Editing a nanobody against Immunity protein 22

Target, Immunity protein 22 from Bacilli (possibly a single domain of it): MADKNDVSLWLGNFSDKEALDKYVEVSYTEEGDSIPSQFEKDYKLGYYDRDLIERDWIPVKNKNIRELLEGFSYDEQLIPQFKNQETIYNSILLVYNYSYNKEEDKRISIVNQNYQINFVGVASYLDE

Starting nanobody: QVQLVESGGGLVQAGGSLRLSCAASGRLPGIHGMGWFRQAPGKEREFVAAISLALGLPYYADSVKGRFTISRDNAKNTVYLQMNSLKPEDTAVYYCAAKETARHWFGPSDYAYWGQGTQVTVSS

In silico complex, binder last:
């Protein structure tokens, strides 16, 4: 039985892999409550499965969507649904089974002295 | 700072089965994939199987497709390799490996962390 699942894509520029890792890192209080990641704060994310993030940081920035996305889960289905970019990026962030398009207070681009990140769009895949 | 501990190796007759386990500990949120490589004496380390930890998609070397199954434990970052229909040519030291990226599954250079290995011996 095929299921339709959404994947939300962000592309960005971070100084290194550790910076991207920290961007999506969730921490916890001594009482066990989660402290939202900077990613969750920046985009005011609704409910999503934190275990369904796939990400990569690459040392040579690229704008070719096939090269940015190849190797990620369901990549051959996802790649045709996005376009080559006008800006080069070193950071790829995918959230599976989540549609950022459903959020009312969407943010597209966030740029500061430490990083740049853009919401690119949502694609769908069939899980067979 | 990720440690990988393999278990489940041993001696088995041809046609038999073994199940390997690999438990990852340490800085687990940065690990996106885990897998298995093997090395027979005098041979290069070769890819066996890997799995994405997010979506559980498996990847296999052609030589083990249909005989081996990789799976994961969502809660613990543990992966398993079920090895069925074992052949003497499967004899090797099996190494667990983990990677910090969610792609490029087949090359050993893409894996950042390695276990110490567990011996699998298949007698004829």
């Amino acid at each position: 039985m095929a299921d339709k699942n959404d994947v939300s894509l962000w592309l960005g520029n971070f100084s290194d892999k550790e910076a991207l890792d920290k961007y999506v890192e969730v921490s916890y209080t001594e009482e066990g409550d989660s402290i939202p990641s900077q990613f969750e704060k920046d985009y005011k994310l609704g409910y999503y499965d934190r275990d369904l993030i796939e990400r990569d940081w690459i040392p040579v920035k690229n704008k070719n969507i096939r090269e940015l996305l190849e190797g990620f889960s369901y990549d051959e289905q996802l790649i045709p649904q996005f376009k080559n970019q006008e800006t080069i990026y070193n950071s790829i962030l995918l959230v599976y089974n989540y549609s950022y398009n459903k959020e009312e207070d969407k943010r597209i681009s966030i740029v500061n002295q430490n990083y740049q990140i853009n919401f690119v769009g949502v694609a769908s895949y069939l899980d067979e | 700072q990720v440690q990988l501990v393999e278990s489940g190796g041993g001696l088995v007759q041809a046609g038999g089965s073994l199940r390997l386990s690999c438990a990852a500990s340490g800085r687990l949120p940065g690990i996106h994939g885990m897998g298995w490589f093997r090395q027979a004496p005098g041979k290069e380390r070769e890819f066996v199987a890997a799995i994405s930890l997010a979506l559980g998609l498996p990847y296999y070397a052609d030589s083990v497709k249909g005989r081996f199954t990789i799976s994961r434990d969502n809660a613990k970052n543990t992966v398993y390799l079920q090895m069925n229909s074992l052949k003497p040519e499967d004899t090797a030291v099996y190494y667990c490996a983990a990677k910090e990226t969610a792609r490029h599954w087949f090359g050993p250079s893409d894996y950042a962390y390695w276990g110490q290995g567990t011996q699998v011996t298949v007698s004829s």

The site spans a target strand carrying E54, R55 and D56, a loop running from E70 to Y74, and nearby residues such as K17 and Y96. The nanobody meets the strand with CDR1 and CDR3, and the loop with CDR2 and CDR3. None of these binders has been made or tested, and all structures and outcomes are computed.

Residues are numbered sequentially along each chain, not by an antibody scheme. Edits are always in the binder, and target residues are labelled as such. Each trial is built on and compared with the current lead, the best design so far.

1. Y59->K in CDR2 comes with T101->V, R103->P and H104->I in CDR3. Y59 grazes target G71, H104 grazes target E70, and T101 rests on target D56. R103 lies against target D56, G71 and F72, forms a salt bridge with that aspartate, and hydrogen bonds to the backbone of target E67, L68 and E70. True or false: the variant and the current lead are predicted to bind about equally? Result: False; predicted binding is far worse. The variant has no reliable placement on the target. Proline cannot supply arginine's charge or hydrogen bonds, which makes R103->P a suspect, though the edits are not separated.

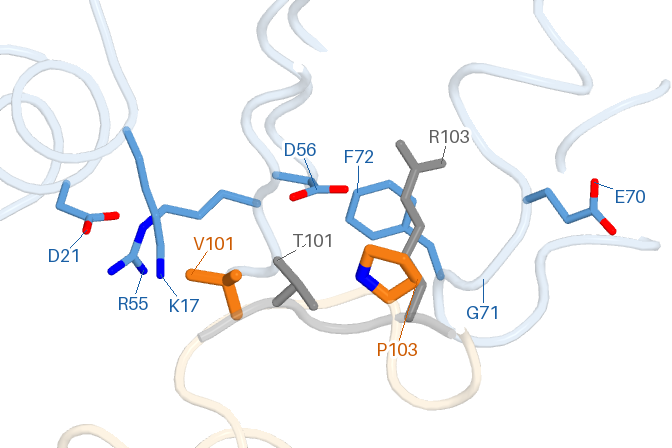
R103->P and T101->V near target D56, E70, G71 and F72, with old side chains gray, new ones orange and target residues blue. These views use one predicted model apiece and draw its polar contacts as dashes; the text counts only contacts that most of the models share.

2. S52->D and L57->F in CDR2 join A102->Q and R103->G in CDR3. S52 skims target E54 and S73, L57 leans on target S73 and Y74, and A102 sits against target E54 and F72. R103 ties target D56 to the loop as before. Would the binder be expected to bind better or worse? Result: Far worse. Again the binding position is too uncertain to read contacts from. Both variants lose R103, which suggests it is an anchor, although an aspartate near target E54 could also hurt.

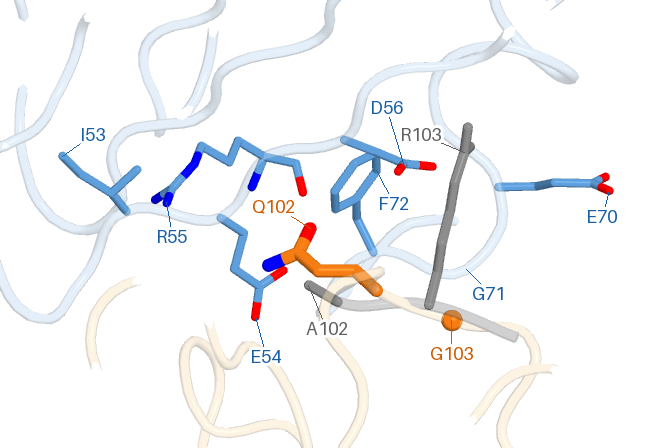
R103->G and A102->Q laid onto the earlier design's pose, near target E54, R55, D56 and F72.

3. Y59 in CDR2 only brushes target G71. What happens to predicted affinity when Y59->T is introduced alone? Result: It holds steady, and the starting design remains the current lead. T59 makes no lasting target contact, so the ring seems to contribute little.

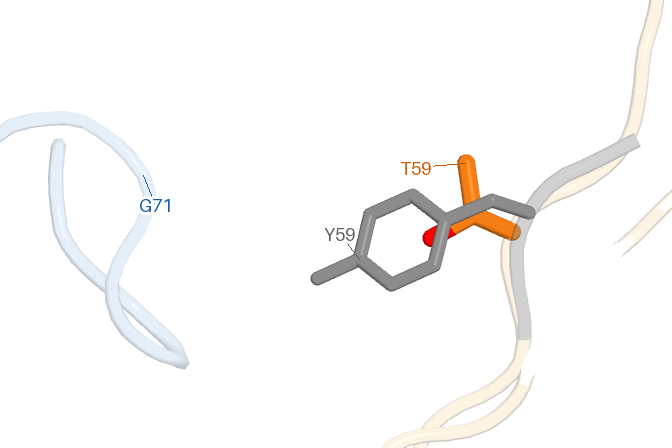
Y59->T beside target G71.

4. Consider H32->Q in CDR1, where the histidine hydrogen bonds to target R55. Does it raise, lower or preserve predicted binding? Result: It raises it greatly, and this variant becomes the current lead. Q32 lies against target R55 and hydrogen bonds to its backbone. A flexible side chain ending in an amide probably reaches the strand's backbone more easily than a rigid ring does.

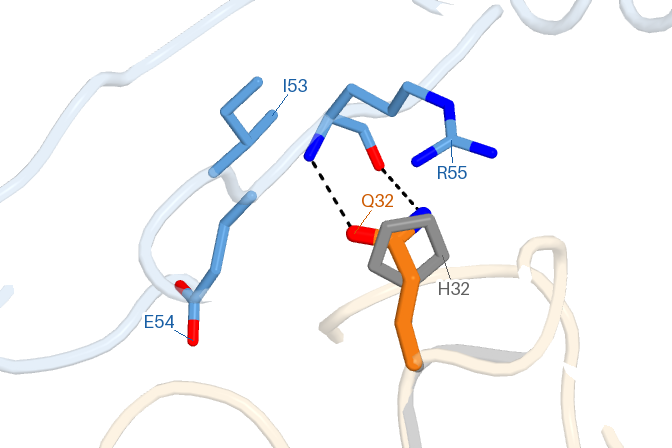
H32->Q beside target I53, E54 and R55.

5. L55 in CDR2 nestles against target E54, S73, Y74 and Y96. Is L55->D a predicted upgrade? Result: No, a large downgrade. D55 touches target Y74 and hydrogen bonds to its backbone, but the binder shifts. Q32 loses its hold on target R55, and binder A54 leaves target E54. A charged group is probably a poor substitute for leucine among aromatic rings, especially with an acidic residue nearby.

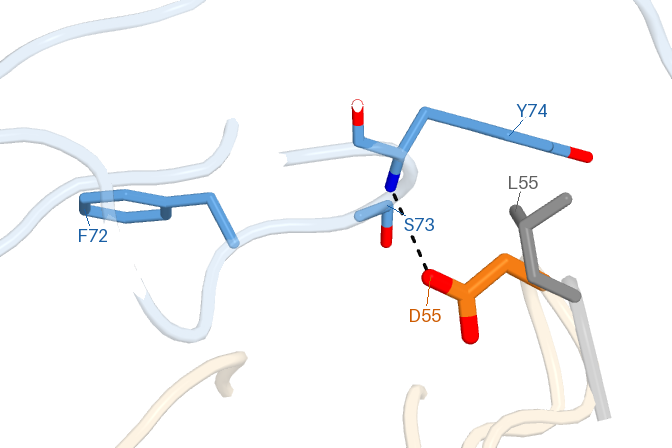
L55->D near target F72, S73 and Y74, with the old binder laid onto the new pose.

6. This trial combines Q32->Y, L55->T, L57->S and A102->P. Q32 holds target R55, both leucines lie on target S73 and Y74, L55 also reaches target E54 and Y96, and A102 meets target E54 and F72. In what direction, if any, would predicted binding move? Result: Sharply downward. Y32 bonds to target E54 instead of R55, and P102 rests on target F72. T55, S57 and binder Y59 form new hydrogen bonds to the target loop, while binder E100 loses its salt bridge with target K17. The new bonds may not repay the loss of Q32 and the leucines, but no single edit can be blamed.

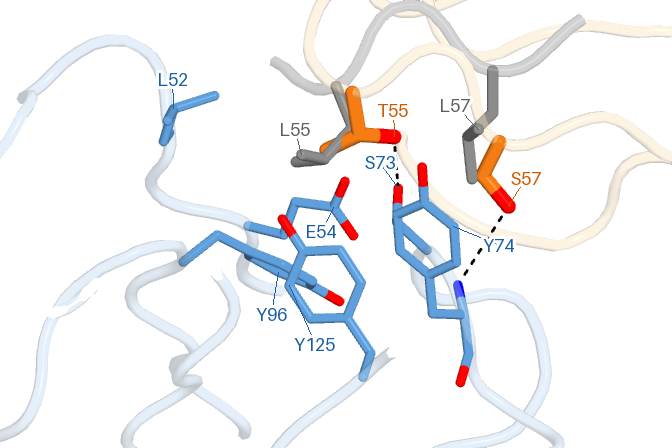
L55->T and L57->S near target E54, S73, Y74 and Y96.

7. Q32->A shortens the CDR1 residue that contacts target R55 and its backbone. True or false: the variant and the current lead are predicted to bind about equally? Result: False; the variant is predicted to bind worse. A32 keeps no stable target contact. Since alanine is no substitute, the earlier gain likely comes from glutamine's own contacts and not merely from removing histidine.

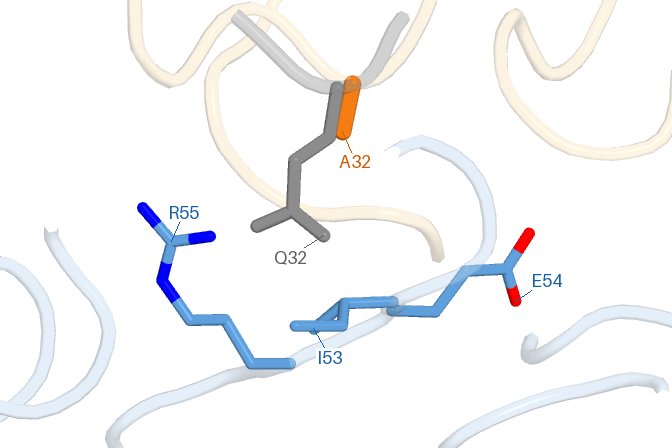
Q32->A beside target I53, E54 and R55.

8. A102 in CDR3 sits against target E54 and F72. Would the binder be expected to bind better or worse after A102->P alone? Result: Far better, and this is the new current lead. P102 keeps those contacts and adds target R55 and D56. Elsewhere, binder K76 gains a hydrogen bond to the backbone of target D51, and R103 loses its bond to target E67. The ring probably fills the space between strand and loop, and may stiffen CDR3. This edit is also in trial 6, showing how a helpful change can be masked by its companions.

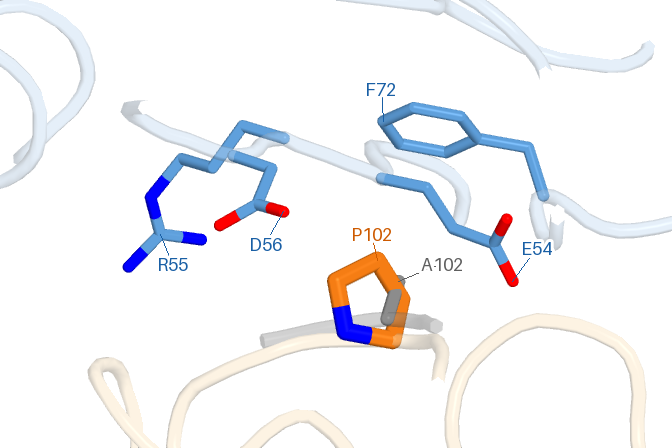
A102->P among target E54, R55, D56 and F72.

9. G30 in CDR1 is only in glancing contact with target R55. What happens to predicted affinity with G30->R? Result: It holds steady, so the edit is not kept. R30 forms a salt bridge with target E18 and lies against target D21. An exposed ion pair may gain little once the cost of shedding water and fixing a long side chain is paid.

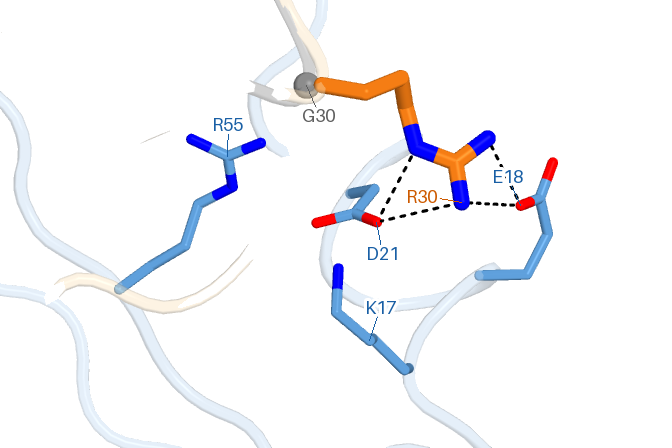
G30->R near target K17, E18, D21 and R55.

10. Consider P29->S in CDR1, where the proline just grazes target R55. Does it raise, lower or preserve predicted binding? Result: It preserves it, and the current lead stands. S29 only skims target E25 and R55, so neither side chain appears to do much here.

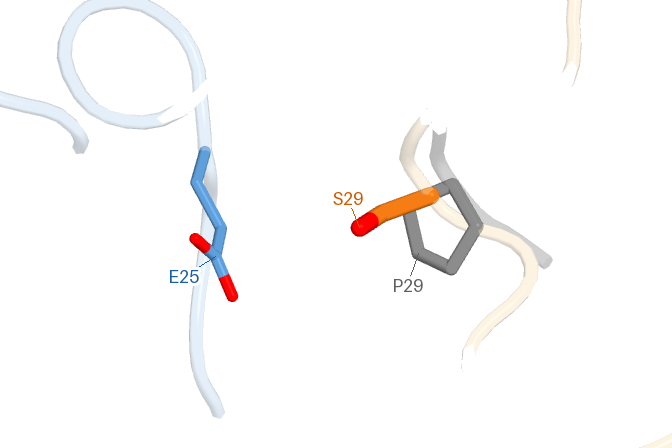
P29->S beside target E25.

11. L57 in CDR2 leans on target S73 and Y74. Is L57->I a predicted upgrade? Result: No, more of a sidegrade, and leucine stays. I57 covers the same residues, suggesting that either hydrophobic shape will do. The bond from binder K76 to target D51 disappears at no evident cost.

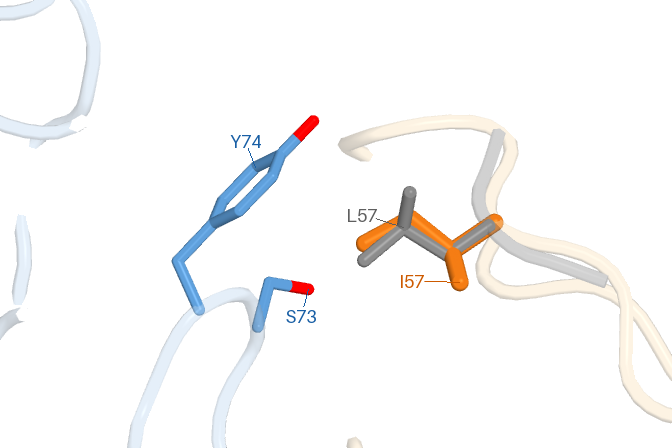
L57->I against target S73 and Y74.

12. G33->T, S52->T, T101->S and W105->R span the three CDRs. G33 has no regular target contact, S52 skims target E54 and S73, T101 rests on target D56, and W105 brushes target G71. In what direction, if any, would predicted binding move? Result: It stays put, as does the current lead. T33 remains out of contact, T52 and S101 touch their old neighbours only lightly, and R105 grazes target E70. Binder H104 gains hydrogen bonds to target G71 and D75, while K76 loses its bond to target D51. These positions may be tolerant, or the effects may cancel.

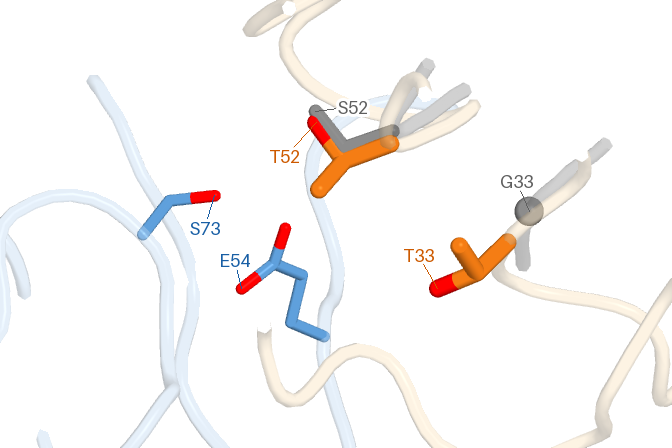
S52->T and G33->T near target E54 and S73.

13. R27->K swaps one positive residue for another in CDR1, where the arginine only brushes target E25. True or false: the variant and the current lead are predicted to bind about equally? Result: True, and arginine stays. K27 has no persistent target contact, but there seems to be little to lose in this design.

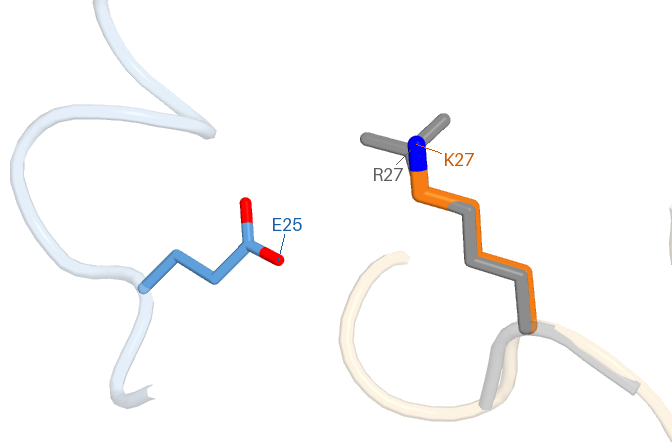
R27->K beside target E25.

14. G30->L, S52->I, T101->S and H104->K come together. G30 grazes target R55, S52 skims target E54 and S73, T101 rests on target D56, and H104 has no regular target contact. Would the binder be expected to bind better or worse? Result: Better, and the variant becomes the current lead with all four edits. K104 forms a salt bridge with target D75, lies against target G71 with a backbone-to-backbone hydrogen bond, and bonds to the backbone of target F72. L30 settles on target D21, while I52 and S101 touch only lightly. Binder R27 gains a salt bridge with target E18, and L55 slips off target E54 and S73. Lysine suits the acidic neighbour and is a plausible contributor, but no variant isolates it.

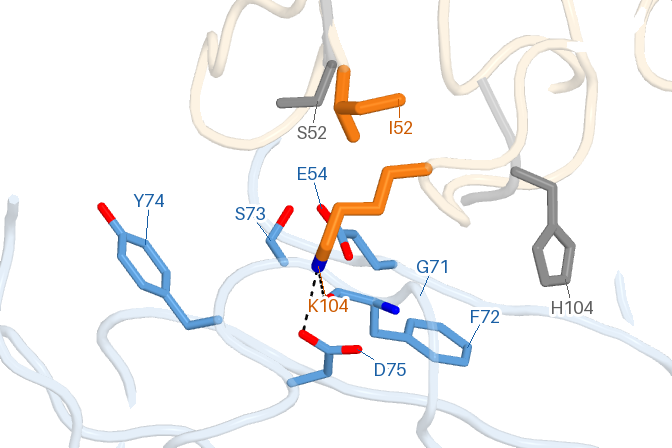
H104->K and S52->I near target E54, G71, F72, S73 and D75, with the old binder laid onto the new pose.

15. L55 in CDR2 now lies against target Y74 and Y96. What happens to predicted affinity when L55->Y is introduced? Result: It falls. Y55 touches target Y74 and Y125 and hydrogen bonds to target Y125 and D127. It leaves target Y96, however, and binder K104 loses its bond to target F72. The larger, more polar side chain may fit less well where leucine sits, despite its new bonds.

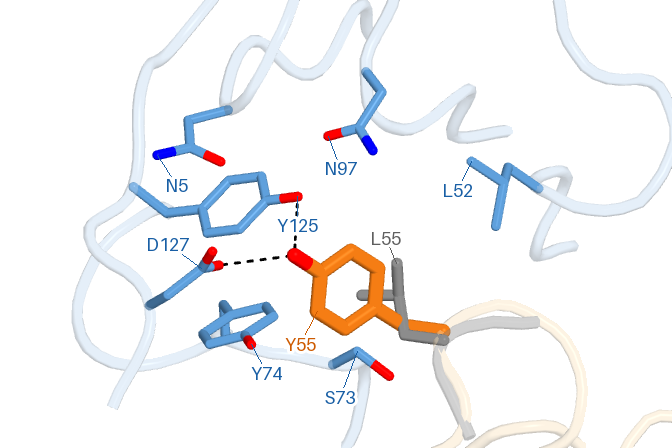
L55->Y near target Y74, Y125 and D127.

16. Consider R27->N, P29->E, I52->T and L55->F. R27 forms salt bridges with target E18 and E25, the backbone of P29 hydrogen bonds to target R55, I52 skims target E54 and S73, and L55 lies on target Y74 and Y96. Does the set raise, lower or preserve predicted binding? Result: It lowers it greatly. N27 loses touch with the target, and E29 keeps the backbone bond but puts a negative charge near target E25. T52 still touches lightly, while F55 spreads over target L52, S73, Y74, Y96 and Y125. Binder S101 gains a bond to target D56, but L30 leaves target D21 and K104 loses its bond to target F72. A poorer charge match in CDR1 is a likely cause, though the bulk of F55 could share the blame.

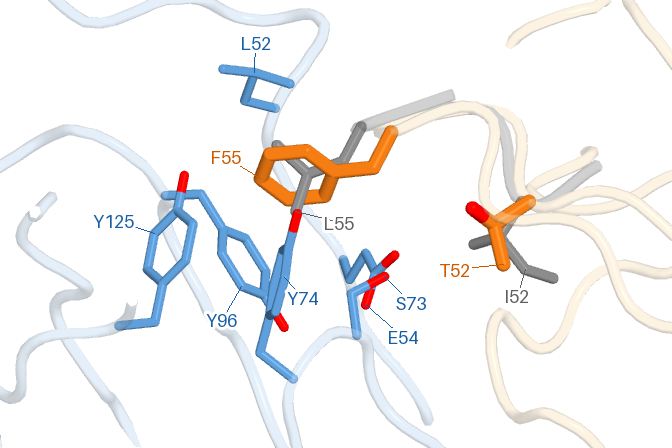
L55->F and I52->T near target L52, E54, S73, Y74, Y96 and Y125.

The best design overall comes from trial 14 and carries G30->L, H32->Q, S52->I, T101->S, A102->P and H104->K. Its interface is modelled with confidence, and it is predicted to bind far better than the start.

Final nanobody: QVQLVESGGGLVQAGGSLRLSCAASGRLPLIQGMGWFRQAPGKEREFVAAIILALGLPYYADSVKGRFTISRDNAKNTVYLQMNSLKPEDTAVYYCAAKESPRKWFGPSDYAYWGQGTQVTVSS

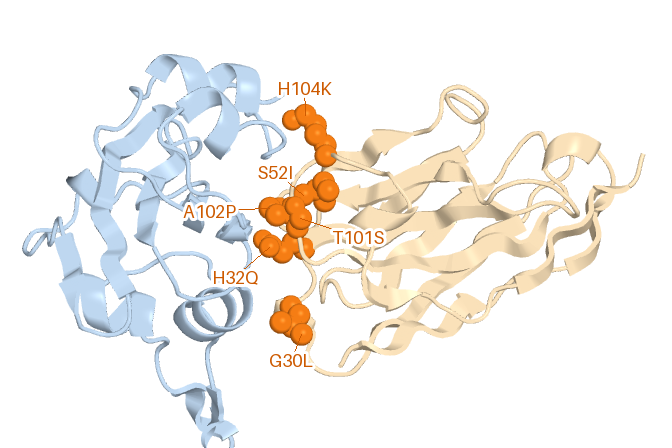
The final complex, with the target pale blue, the binder pale orange and side chains that differ from the start as orange spheres.

The predictions favor a binder that grips both the target's E54 to D56 strand and its E70 to Y74 loop. The clearest preferences are glutamine at binder position 32, reaching the backbone of target R55, and proline at 102, fitted between the strand and target F72. They also favor medium-sized hydrophobic residues near target Y74, with leucine at 55 and leucine or isoleucine at 57.

Positive side chains appear to suit the target's acidic residues: R103 at target D56, K104 at target D75, and R27 at target E18 and E25. The support for these comes from combined edits and is less certain. Binder E100 pairs with target K17 but is never edited, while position 59 seems able to do without its ring.

The predictions argue against aspartate or tyrosine at 55 and alanine at 32, and more tentatively against removing R103 or placing an acid near target E25. An added salt bridge or hydrogen bond does not by itself ensure better predicted binding.